A phenylalanine in the loop at the target's C-terminus, one residue from the end of the chain, marks one edge of a site otherwise built largely from helices. The target is a hemerythrin-like domain-containing protein from Gammaproteobacteria, and the binder is a 66-residue minibinder. All structures and outcomes here come from computation, and no affinity has been measured.

Target sequence: MKMQWTDEYEIGIGVIDGQHQRIVEYINRIDDFEQSGDQEAMNDVLASLVDYTLSHFAFEEALMEDVGYQELAEHKLTHDSFRRQIERLKARHDQGEKVAVELSEMLLTWLLKHIMTDDQSYAPQVRKQLLTTPMQEQKNWVRRATERFFS

Starting binder sequence: NALRRSSFSEDEIREFFRELLARFVAKLRRKLGDGDEDEREFRFRVKLFREFMEPLMEWFLAQAQQ

Folding the sequences together gives this model.
């Protein structure tokens, strides 16, 4: 089932909104490849979806940390809970189960709720901080996010 | 705002992201072997890293031009 991205899911931080849109694009491609039966393409897009989603979580956490968002620990718990679900699905995939549709449906449902609740909570503080944060400090956010994901 | 604009040129921002990619490439090469499957995995991972980084770079470039 394809999801159409609309402005109602935007939190007003362009880089984050773009990352959310890319995750939805990967989810939609899983639906396309399920219909075509191309398992190699399905495995590739599944790997992309997982890696991009984990990178996105790490980037959000780095942003929240750098702006001193008071509820970062609670926000991380929602990410950690979903990370564990991803790990369980990856283990089943490694054992030969077809999990791509299950993961994409689970992720889409979770993501839309997460955006409209948890991400909206941090957005005002990050938007305010962007206008006053030196570029060097912003580079630190990016460096930390990339190192966490690819470590 | 003028201080931030004068401190970071478009070239400096592009160099920063080039440096991030170079470090990721070096780390990935140390992790992977040198077989055909490893080279395919390397190209896939580099492509994915770029797809994550390009929106970030464009965001930085937009800030520097304001």
């Amino acid at each position: 089932m394809k999801m159409q991205w609309t402005d109602e899911y935007e939190i007003g931080i362009g880089v984050i909104d773009g990352q959310h849109q890319r995750i939805v694009e990967y989810i939609n491609r899983i639906d396309d490849f399920e219909q075509s039966g191309d398992q190699e393409a399905m495995n590739d897009v599944l790997a992309s979806l997982v890696d991009y989603t984990l990178s996105h979580f790490a980037f959000e956490e780095a942003l929240m940390e750098d702006v001193g968002y008071q509820e970062l620990a609670e926000h991380k718990l929602t990410h950690d809970s979903f990370r564990r679900q991803i790990e369980r699905l990856k283990a089943r995939h490694d054992q030969g189960e077809k999990v791509a549709v299950e993961l994409s449906e689970m992720l889409l449902t979770w993501l839309l709720k997460h955006i409209m609740t948890d991400d909206q909570s941090y957005a005002p503080q990050v938007r305010k901080q962007l206008l006053t944060t030196p570029m060097q400090e912003q580079k630190n956010w990016v460096r930390r996010a990339t190192e966490r994901f690819f470590s | 705002n003028a201080l931030r604009r004068s401190s970071f040129s478009e070239d400096e921002i592009r160099e920063f992201f080039r440096e991030l990619l170079a470090r990721f490439v070096a780390k990935l090469r140390r992790k992977l072997g040198d077989g055909d499957e490893d080279e395919r995995e390397f190209r896939f991972r580099v492509k994915l890293f770029r797809e994550f980084m390009e929106p970030l770079m464009e965001w930085f470039l937009a800030q520097a031009q304001q």

The starting binder meets the target mainly through its third helix, with help from its second helix and the loop residue Phe8. All substitutions are in the binder, and each trial is made on the running best and compared with it.

## Trial 1: positions 45 and 60

The variant with Arg45 to Lys and Phe60 to Tyr is predicted to outperform the starting design in binding. Both positions lie in the third helix. Lys45 preserves the salt bridge to target Asp51 and adds packing against target Phe150. Tyr60 gives up contact with target Lys139, but its hydroxyl allows a hydrogen bond to target Gln138, replacing one from binder Gln63. Either substitution could be responsible, and both are carried forward.

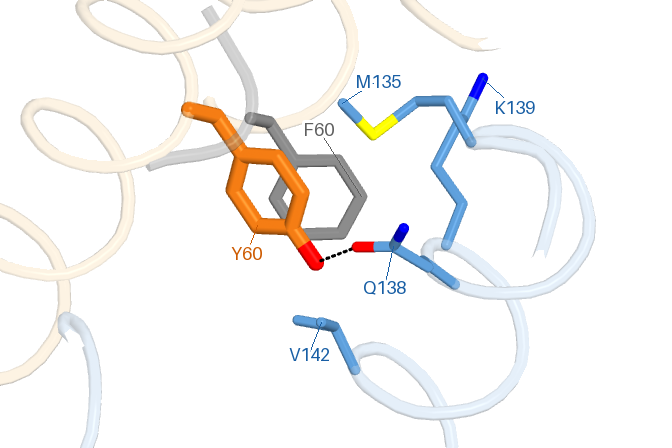
Phe60 to Tyr is shown near target Met135, Gln138, Lys139 and Val142, with the old side chain gray, the new one orange and target residues blue. The close-ups each come from a single predicted structure, whose polar contacts are dashed; a bond that most other predictions lack is treated as absent in the text.

## Trial 2: positions 7, 44 and 56

Ser7 to Gly, Phe44 to His and Leu56 to Val are together expected to improve binding. Loop position 7 only grazes the target with either residue. In the third helix, His44 lies against target Ala47 and Ser48, where Phe44 touched only the serine. The shorter Val56 stays on target Val15 and Phe59 but loses Val142. The contacts single out no cause, and all three substitutions are kept.

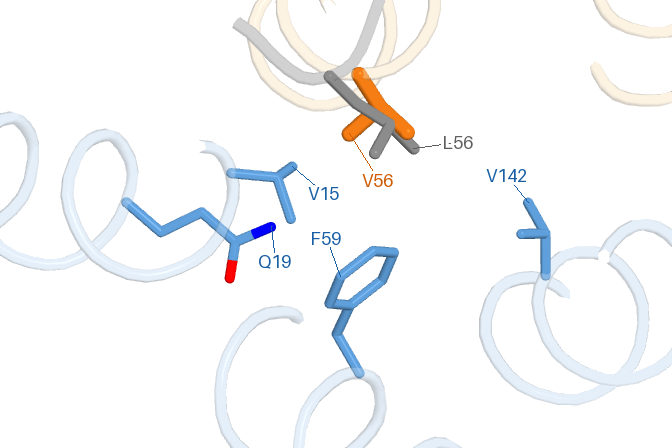
Leu56 to Val is shown with target Val15, Gln19, Phe59 and Val142.

## Trial 3: positions 16 and 49

With Phe16 to Met and Phe49 to Asn, interaction with the target is predicted to be strongly disfavoured. Met16, in the second helix, retains target Lys139 but loses Val142. In the third helix, Phe49 rested on target Thr146 and Phe149, whereas the small, polar Asn49 merely brushes Phe150. Lost hydrophobic packing is a plausible cause, and neither substitution is kept.

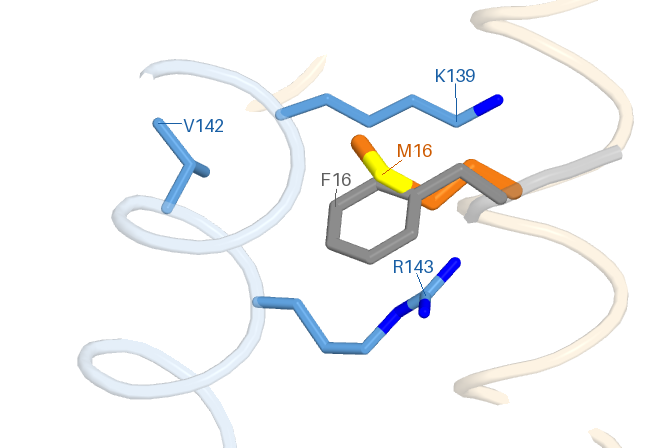
Phe16 to Met is shown with target Lys139, Val142 and Arg143.

## Trial 4: position 48

With Leu48 to Ile, the modelled binder grips the target better. This third-helix residue still meets target Ser48, Asp51 and Phe150, although it no longer touches Tyr52. Nearby, binder His44 gains a hydrogen bond to target Asp51, and binder Glu51 packs against target Tyr26. Branching closer to the backbone may help these neighbours settle against the target. Ile48 is carried forward.

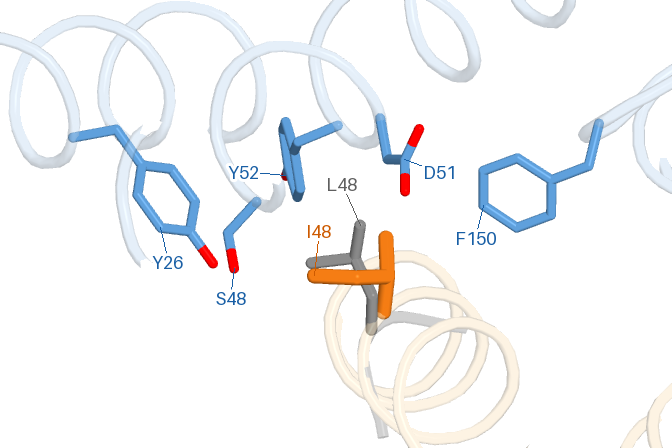
Leu48 to Ile is shown with target Tyr26, Ser48, Asp51, Tyr52 and Phe150.

## Trial 5: positions 6 and 60

In predicted binding, the variant with Ser6 to Gly and Tyr60 to Phe surpasses the running best. Position 6, in the first helix, has no stable target contact before or after. Phe60 gives up the hydrogen bond to target Gln138 and regains Lys139, while binder Val56 and Trp59 pick up target Val142 and Trp141, respectively. The hydroxyl thus appears dispensable, although its removal is not tested alone. Both substitutions are kept.

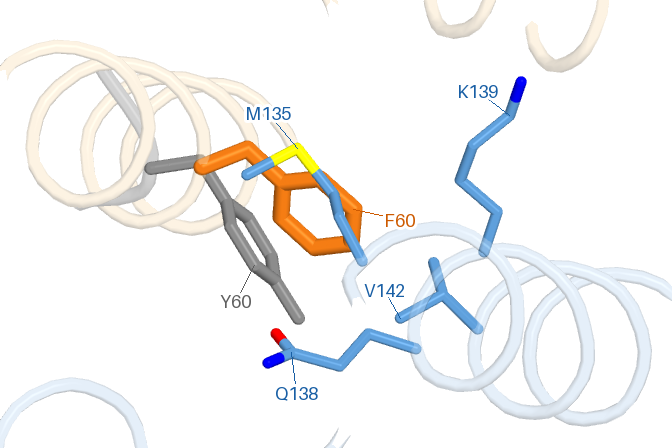
Tyr60 to Phe is shown with target Met135, Gln138, Lys139 and Val142.

## Trial 6: positions 16 and 60

Phe16 to Tyr combined with Phe60 to Lys is expected to weaken binding greatly. The model cannot place this binder reliably, so its contacts are unknown. Previously, Phe16 lay along target Lys139 and Arg143, and Phe60 covered target Met135, Gln138, Lys139 and Val142. A positive charge at position 60 probably suits neither the nonpolar surface nor the neighbouring target lysine, but Tyr16 may also contribute. Both are discarded.

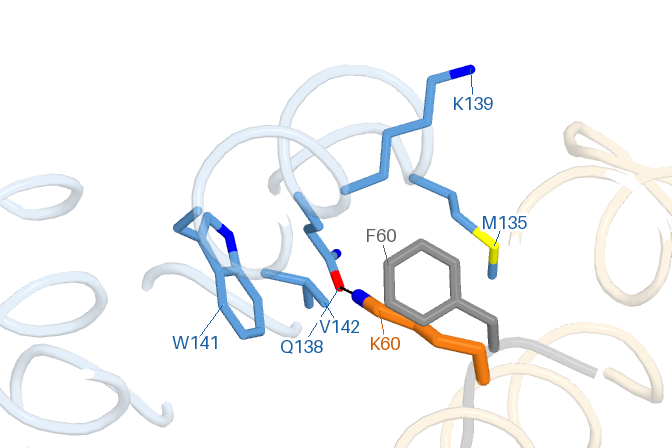
Phe60 to Lys is shown with target Met135, Gln138, Lys139, Trp141 and Val142.

## Trial 7: positions 24 and 27

Under Phe24 to Met and Lys27 to Asn, both in the second helix, the computed interaction with the target is favoured. Met24 contacts target Phe150, as Phe24 did. Asn27 loses the lysine's hydrogen bonds to the backbone of target Glu147 and Phe149, but binder Leu28 and Phe49 now also reach Phe150. Fuller enclosure of that ring may outweigh the lost bonds. The pair is carried forward.

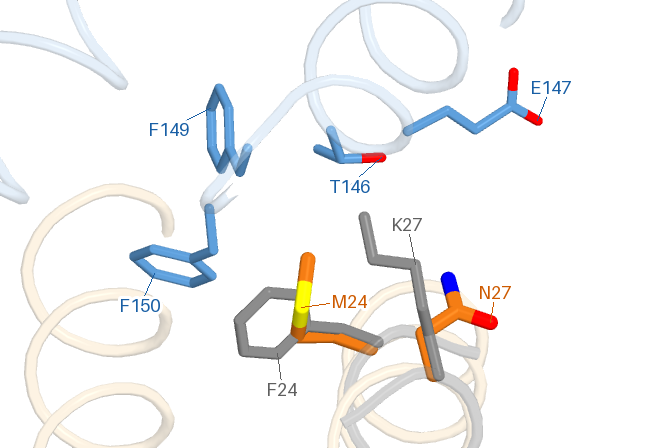
Phe24 to Met and Lys27 to Asn are shown with target Thr146, Glu147, Phe149 and Phe150.

## Trial 8: positions 45 and 49

With Lys45 to His and Phe49 to Ile, the binder is predicted to hold the target far less well. No reliable bound arrangement emerges. Histidine, shorter and mostly neutral, is unlikely to reproduce the salt bridge from Lys45 to target Asp51. Isoleucine may not span target Thr146, Phe149 and Phe150 as the Phe49 ring did. The two effects cannot be separated, and neither substitution is kept.

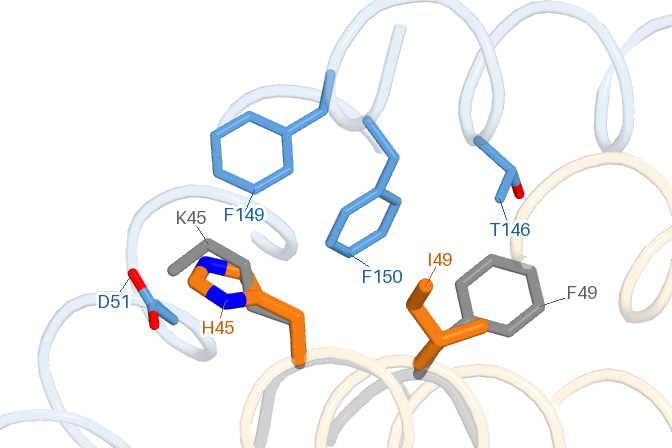
Phe49 to Ile and Lys45 to His are shown with target Asp51, Thr146, Phe149 and Phe150.

## Trial 9: positions 8 and 52

Modelled binding of the variant with Phe8 to Leu and Phe52 to Leu falls far below that of the running best. Leu8 keeps the loop's contacts with target Met135, Gln136 and Lys139. In the third helix, Leu52 retains target Gln19, Tyr52 and Ser55, and its backbone forms a hydrogen bond to Gln19, but it loses His56, Phe59 and Phe149. An underfilled aromatic pocket is the likelier explanation, though Leu8 is not excluded. Both are dropped.

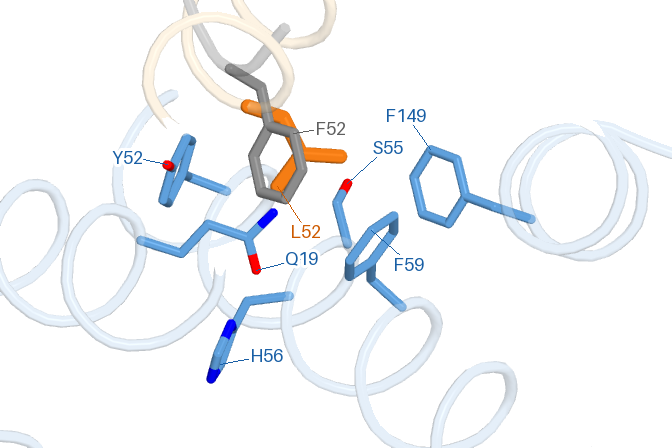
Phe52 to Leu is shown with target Gln19, Tyr52, Ser55, His56, Phe59 and Phe149.

## Trial 10: positions 51 and 63

Glu51 to Pro together with Gln63 to Asn is expected to impair binding severely. The prediction yields no trustworthy placement of the binder. Glu51 formed a salt bridge with target Arg22 and a hydrogen bond with target Tyr26; proline can make neither and may distort the third helix. Further along that helix, Asn63 may be too short for the hydrogen bond Gln63 made to target Gln138. Neither is retained.

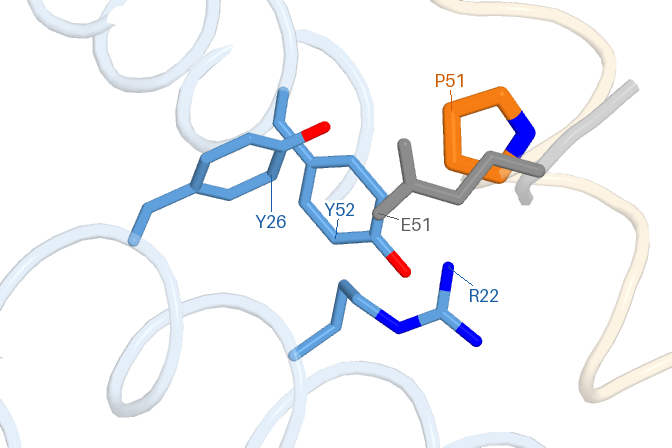
Glu51 to Pro is shown with target Arg22, Tyr26 and Tyr52.

## Trial 11: position 28

Under Leu28 to Ile, the predicted interaction is heavily disfavoured. Either side chain touches target Phe150 from the second helix. Binder Arg23 loses its salt bridge to target Glu147, while some new packing appears elsewhere. The branched isoleucine may shift the helix, but the contacts do not account for so large an effect. Leu28 stays.

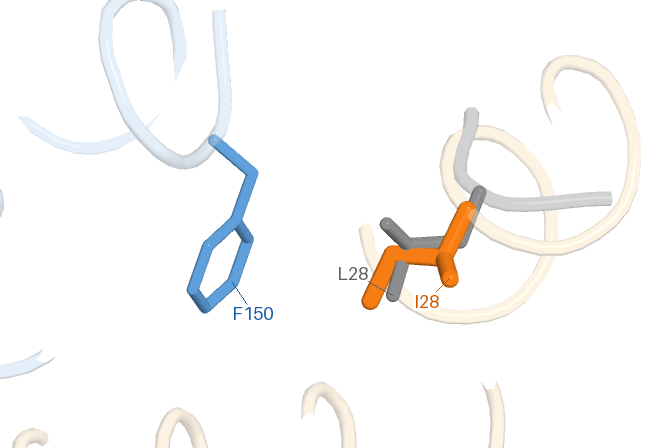
Leu28 to Ile is shown with target Phe150.

## Trial 12: positions 8, 44 and 45

With Phe8 to Leu, His44 to Phe and Lys45 to Arg, the computed grip on the target is much poorer. Leu8 and Phe44 touch the same target residues as their predecessors. Arg45 maintains the salt bridge to target Asp51 but loses Phe150, as does binder Leu28, and binder Ile48 loses target Asp51 and Tyr52. Looser packing in this region may explain the result, and none of the substitutions is kept.

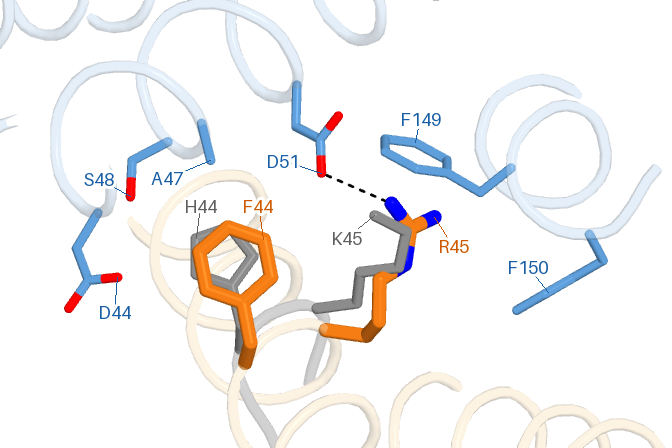
His44 to Phe and Lys45 to Arg are shown with target Asp44, Ala47, Ser48, Asp51, Phe149 and Phe150.

## Trial 13: position 49

The Phe49 to Asn variant is predicted to underperform the running best by a wide margin. Asn49 keeps target Phe149 but loses Thr146 and Phe150. Binder Leu28, Lys45 and Ile48 also lose Phe150, suggesting that the Phe49 ring organises the whole cluster around it. This substitution alone might therefore account for trial 3. Phe49 is retained.

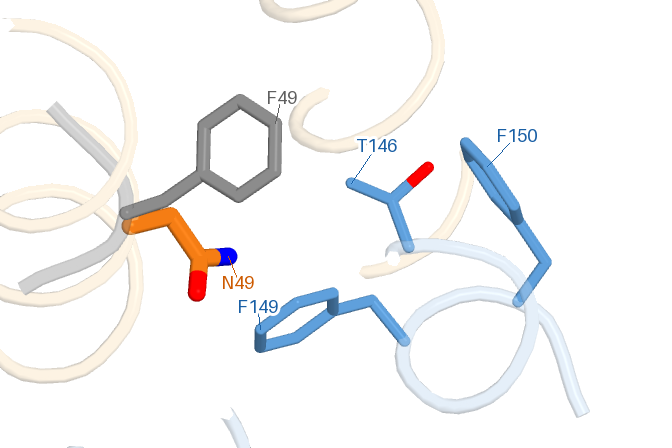
Phe49 to Asn is shown with target Thr146, Phe149 and Phe150.

## Trial 14: positions 44, 45 and 52

His44 to Phe, Lys45 to Arg and Phe52 to Ile are jointly expected to reduce binding sharply. Phe44 adds contact with target Asp51, while Arg45 again keeps its salt bridge but loses target Phe150. Ile52 gains a backbone hydrogen bond to target Gln19 but no longer packs against that residue or target Phe59. As in trial 9, an aliphatic side chain seems too small here, although the accompanying pair also features in trial 12. All are discarded.

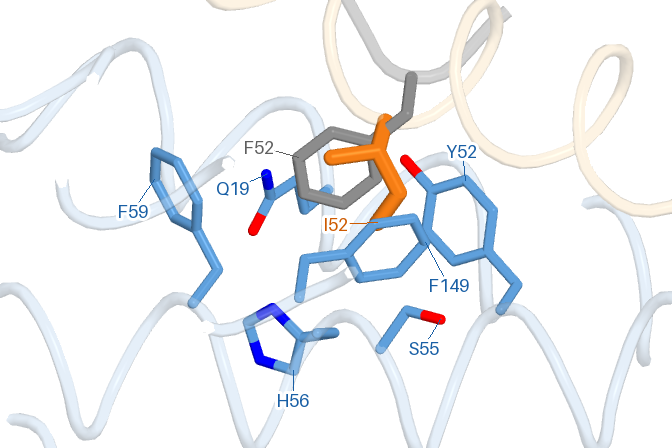
Phe52 to Ile is shown with target Gln19, Tyr52, Ser55, His56, Phe59 and Phe149.

## Trial 15: positions 51 and 60

With Glu51 to Lys and Phe60 to Leu, the modelled interaction is disfavoured. Lys51 replaces the salt bridge to target Arg22 with a close approach of like charges and loses the hydrogen bond to target Tyr26. Leu60 still meets target Met135 and Gln138 but not Lys139 or Val142. Repulsion and reduced coverage could each contribute, and neither substitution is kept.

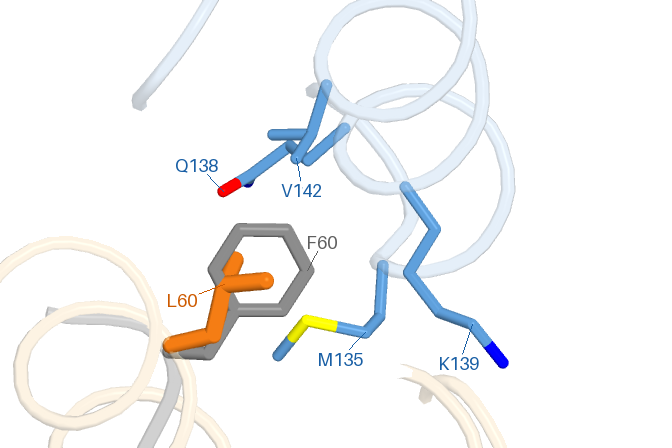
Phe60 to Leu is shown with target Met135, Gln138, Lys139 and Val142.

## Trial 16: position 48

With Ile48 to Val, the binder is predicted to grip the target about as well as before. Val48 preserves the contacts with target Ser48, Asp51, Tyr52 and Phe150, although binder Glu51 no longer packs against target Tyr26. Valine shares isoleucine's branching near the backbone, which may matter more here than length. Ile48 remains in place.

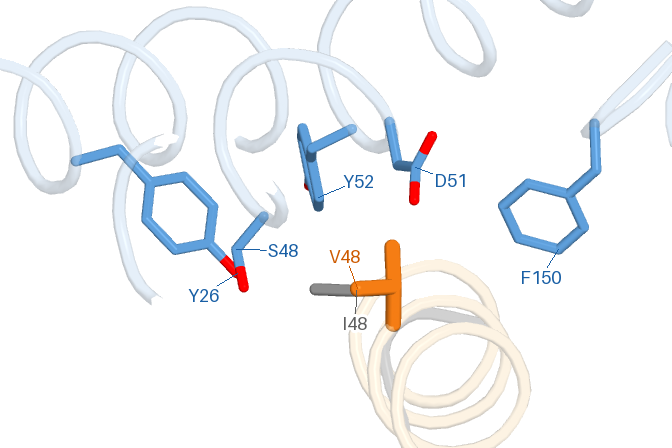
Ile48 to Val is shown with target Tyr26, Ser48, Asp51, Tyr52 and Phe150.

## Final design and target preferences

The overall best is the design from trial 7, which has a confidently modelled interface and is predicted to bind far better than the start. It carries Gly6, Gly7, Met24, Asn27, His44, Lys45, Ile48 and Val56, with the original Phe60 restored.

Final binder sequence: NALRRGGFSEDEIREFFRELLARMVANLRRKLGDGDEDEREFRHKVKIFREFMEPVMEWFLAQAQQ

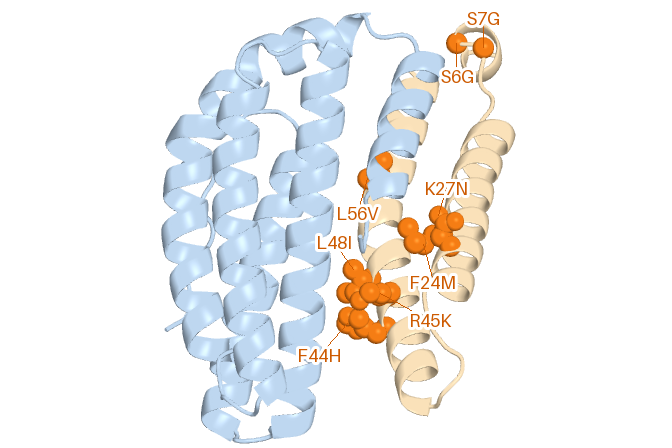
The final complex is shown with the target pale blue, the binder pale orange and side chains that differ from the start as orange spheres.

The predictions favour aromatic residues at three positions in the binder's third helix: Phe49 against target Thr146, Phe149 and Phe150; Phe52 in the pocket lined by target Tyr52, His56 and Phe59; and Phe60, where tyrosine is also tolerated, over target Met135 and Val142. Only Phe49 is tested in isolation. The favoured design further surrounds target Phe150 with Met24, Leu28, Lys45 and Ile48, with valine serving about equally at position 48. Its charges complement the target's, pairing binder Lys45 with Asp51, binder Glu51 with Arg22 and binder Arg23 with Glu147.

The predictions argue against asparagine at binder position 49 and isoleucine at 28. With less certainty, because these substitutions come in combination, they also disfavour non-aromatic residues at 52 and 60, isoleucine at 49, proline or lysine at 51, histidine at 45, replacement of Phe8 or Phe16, and a return to Phe44 with Arg45.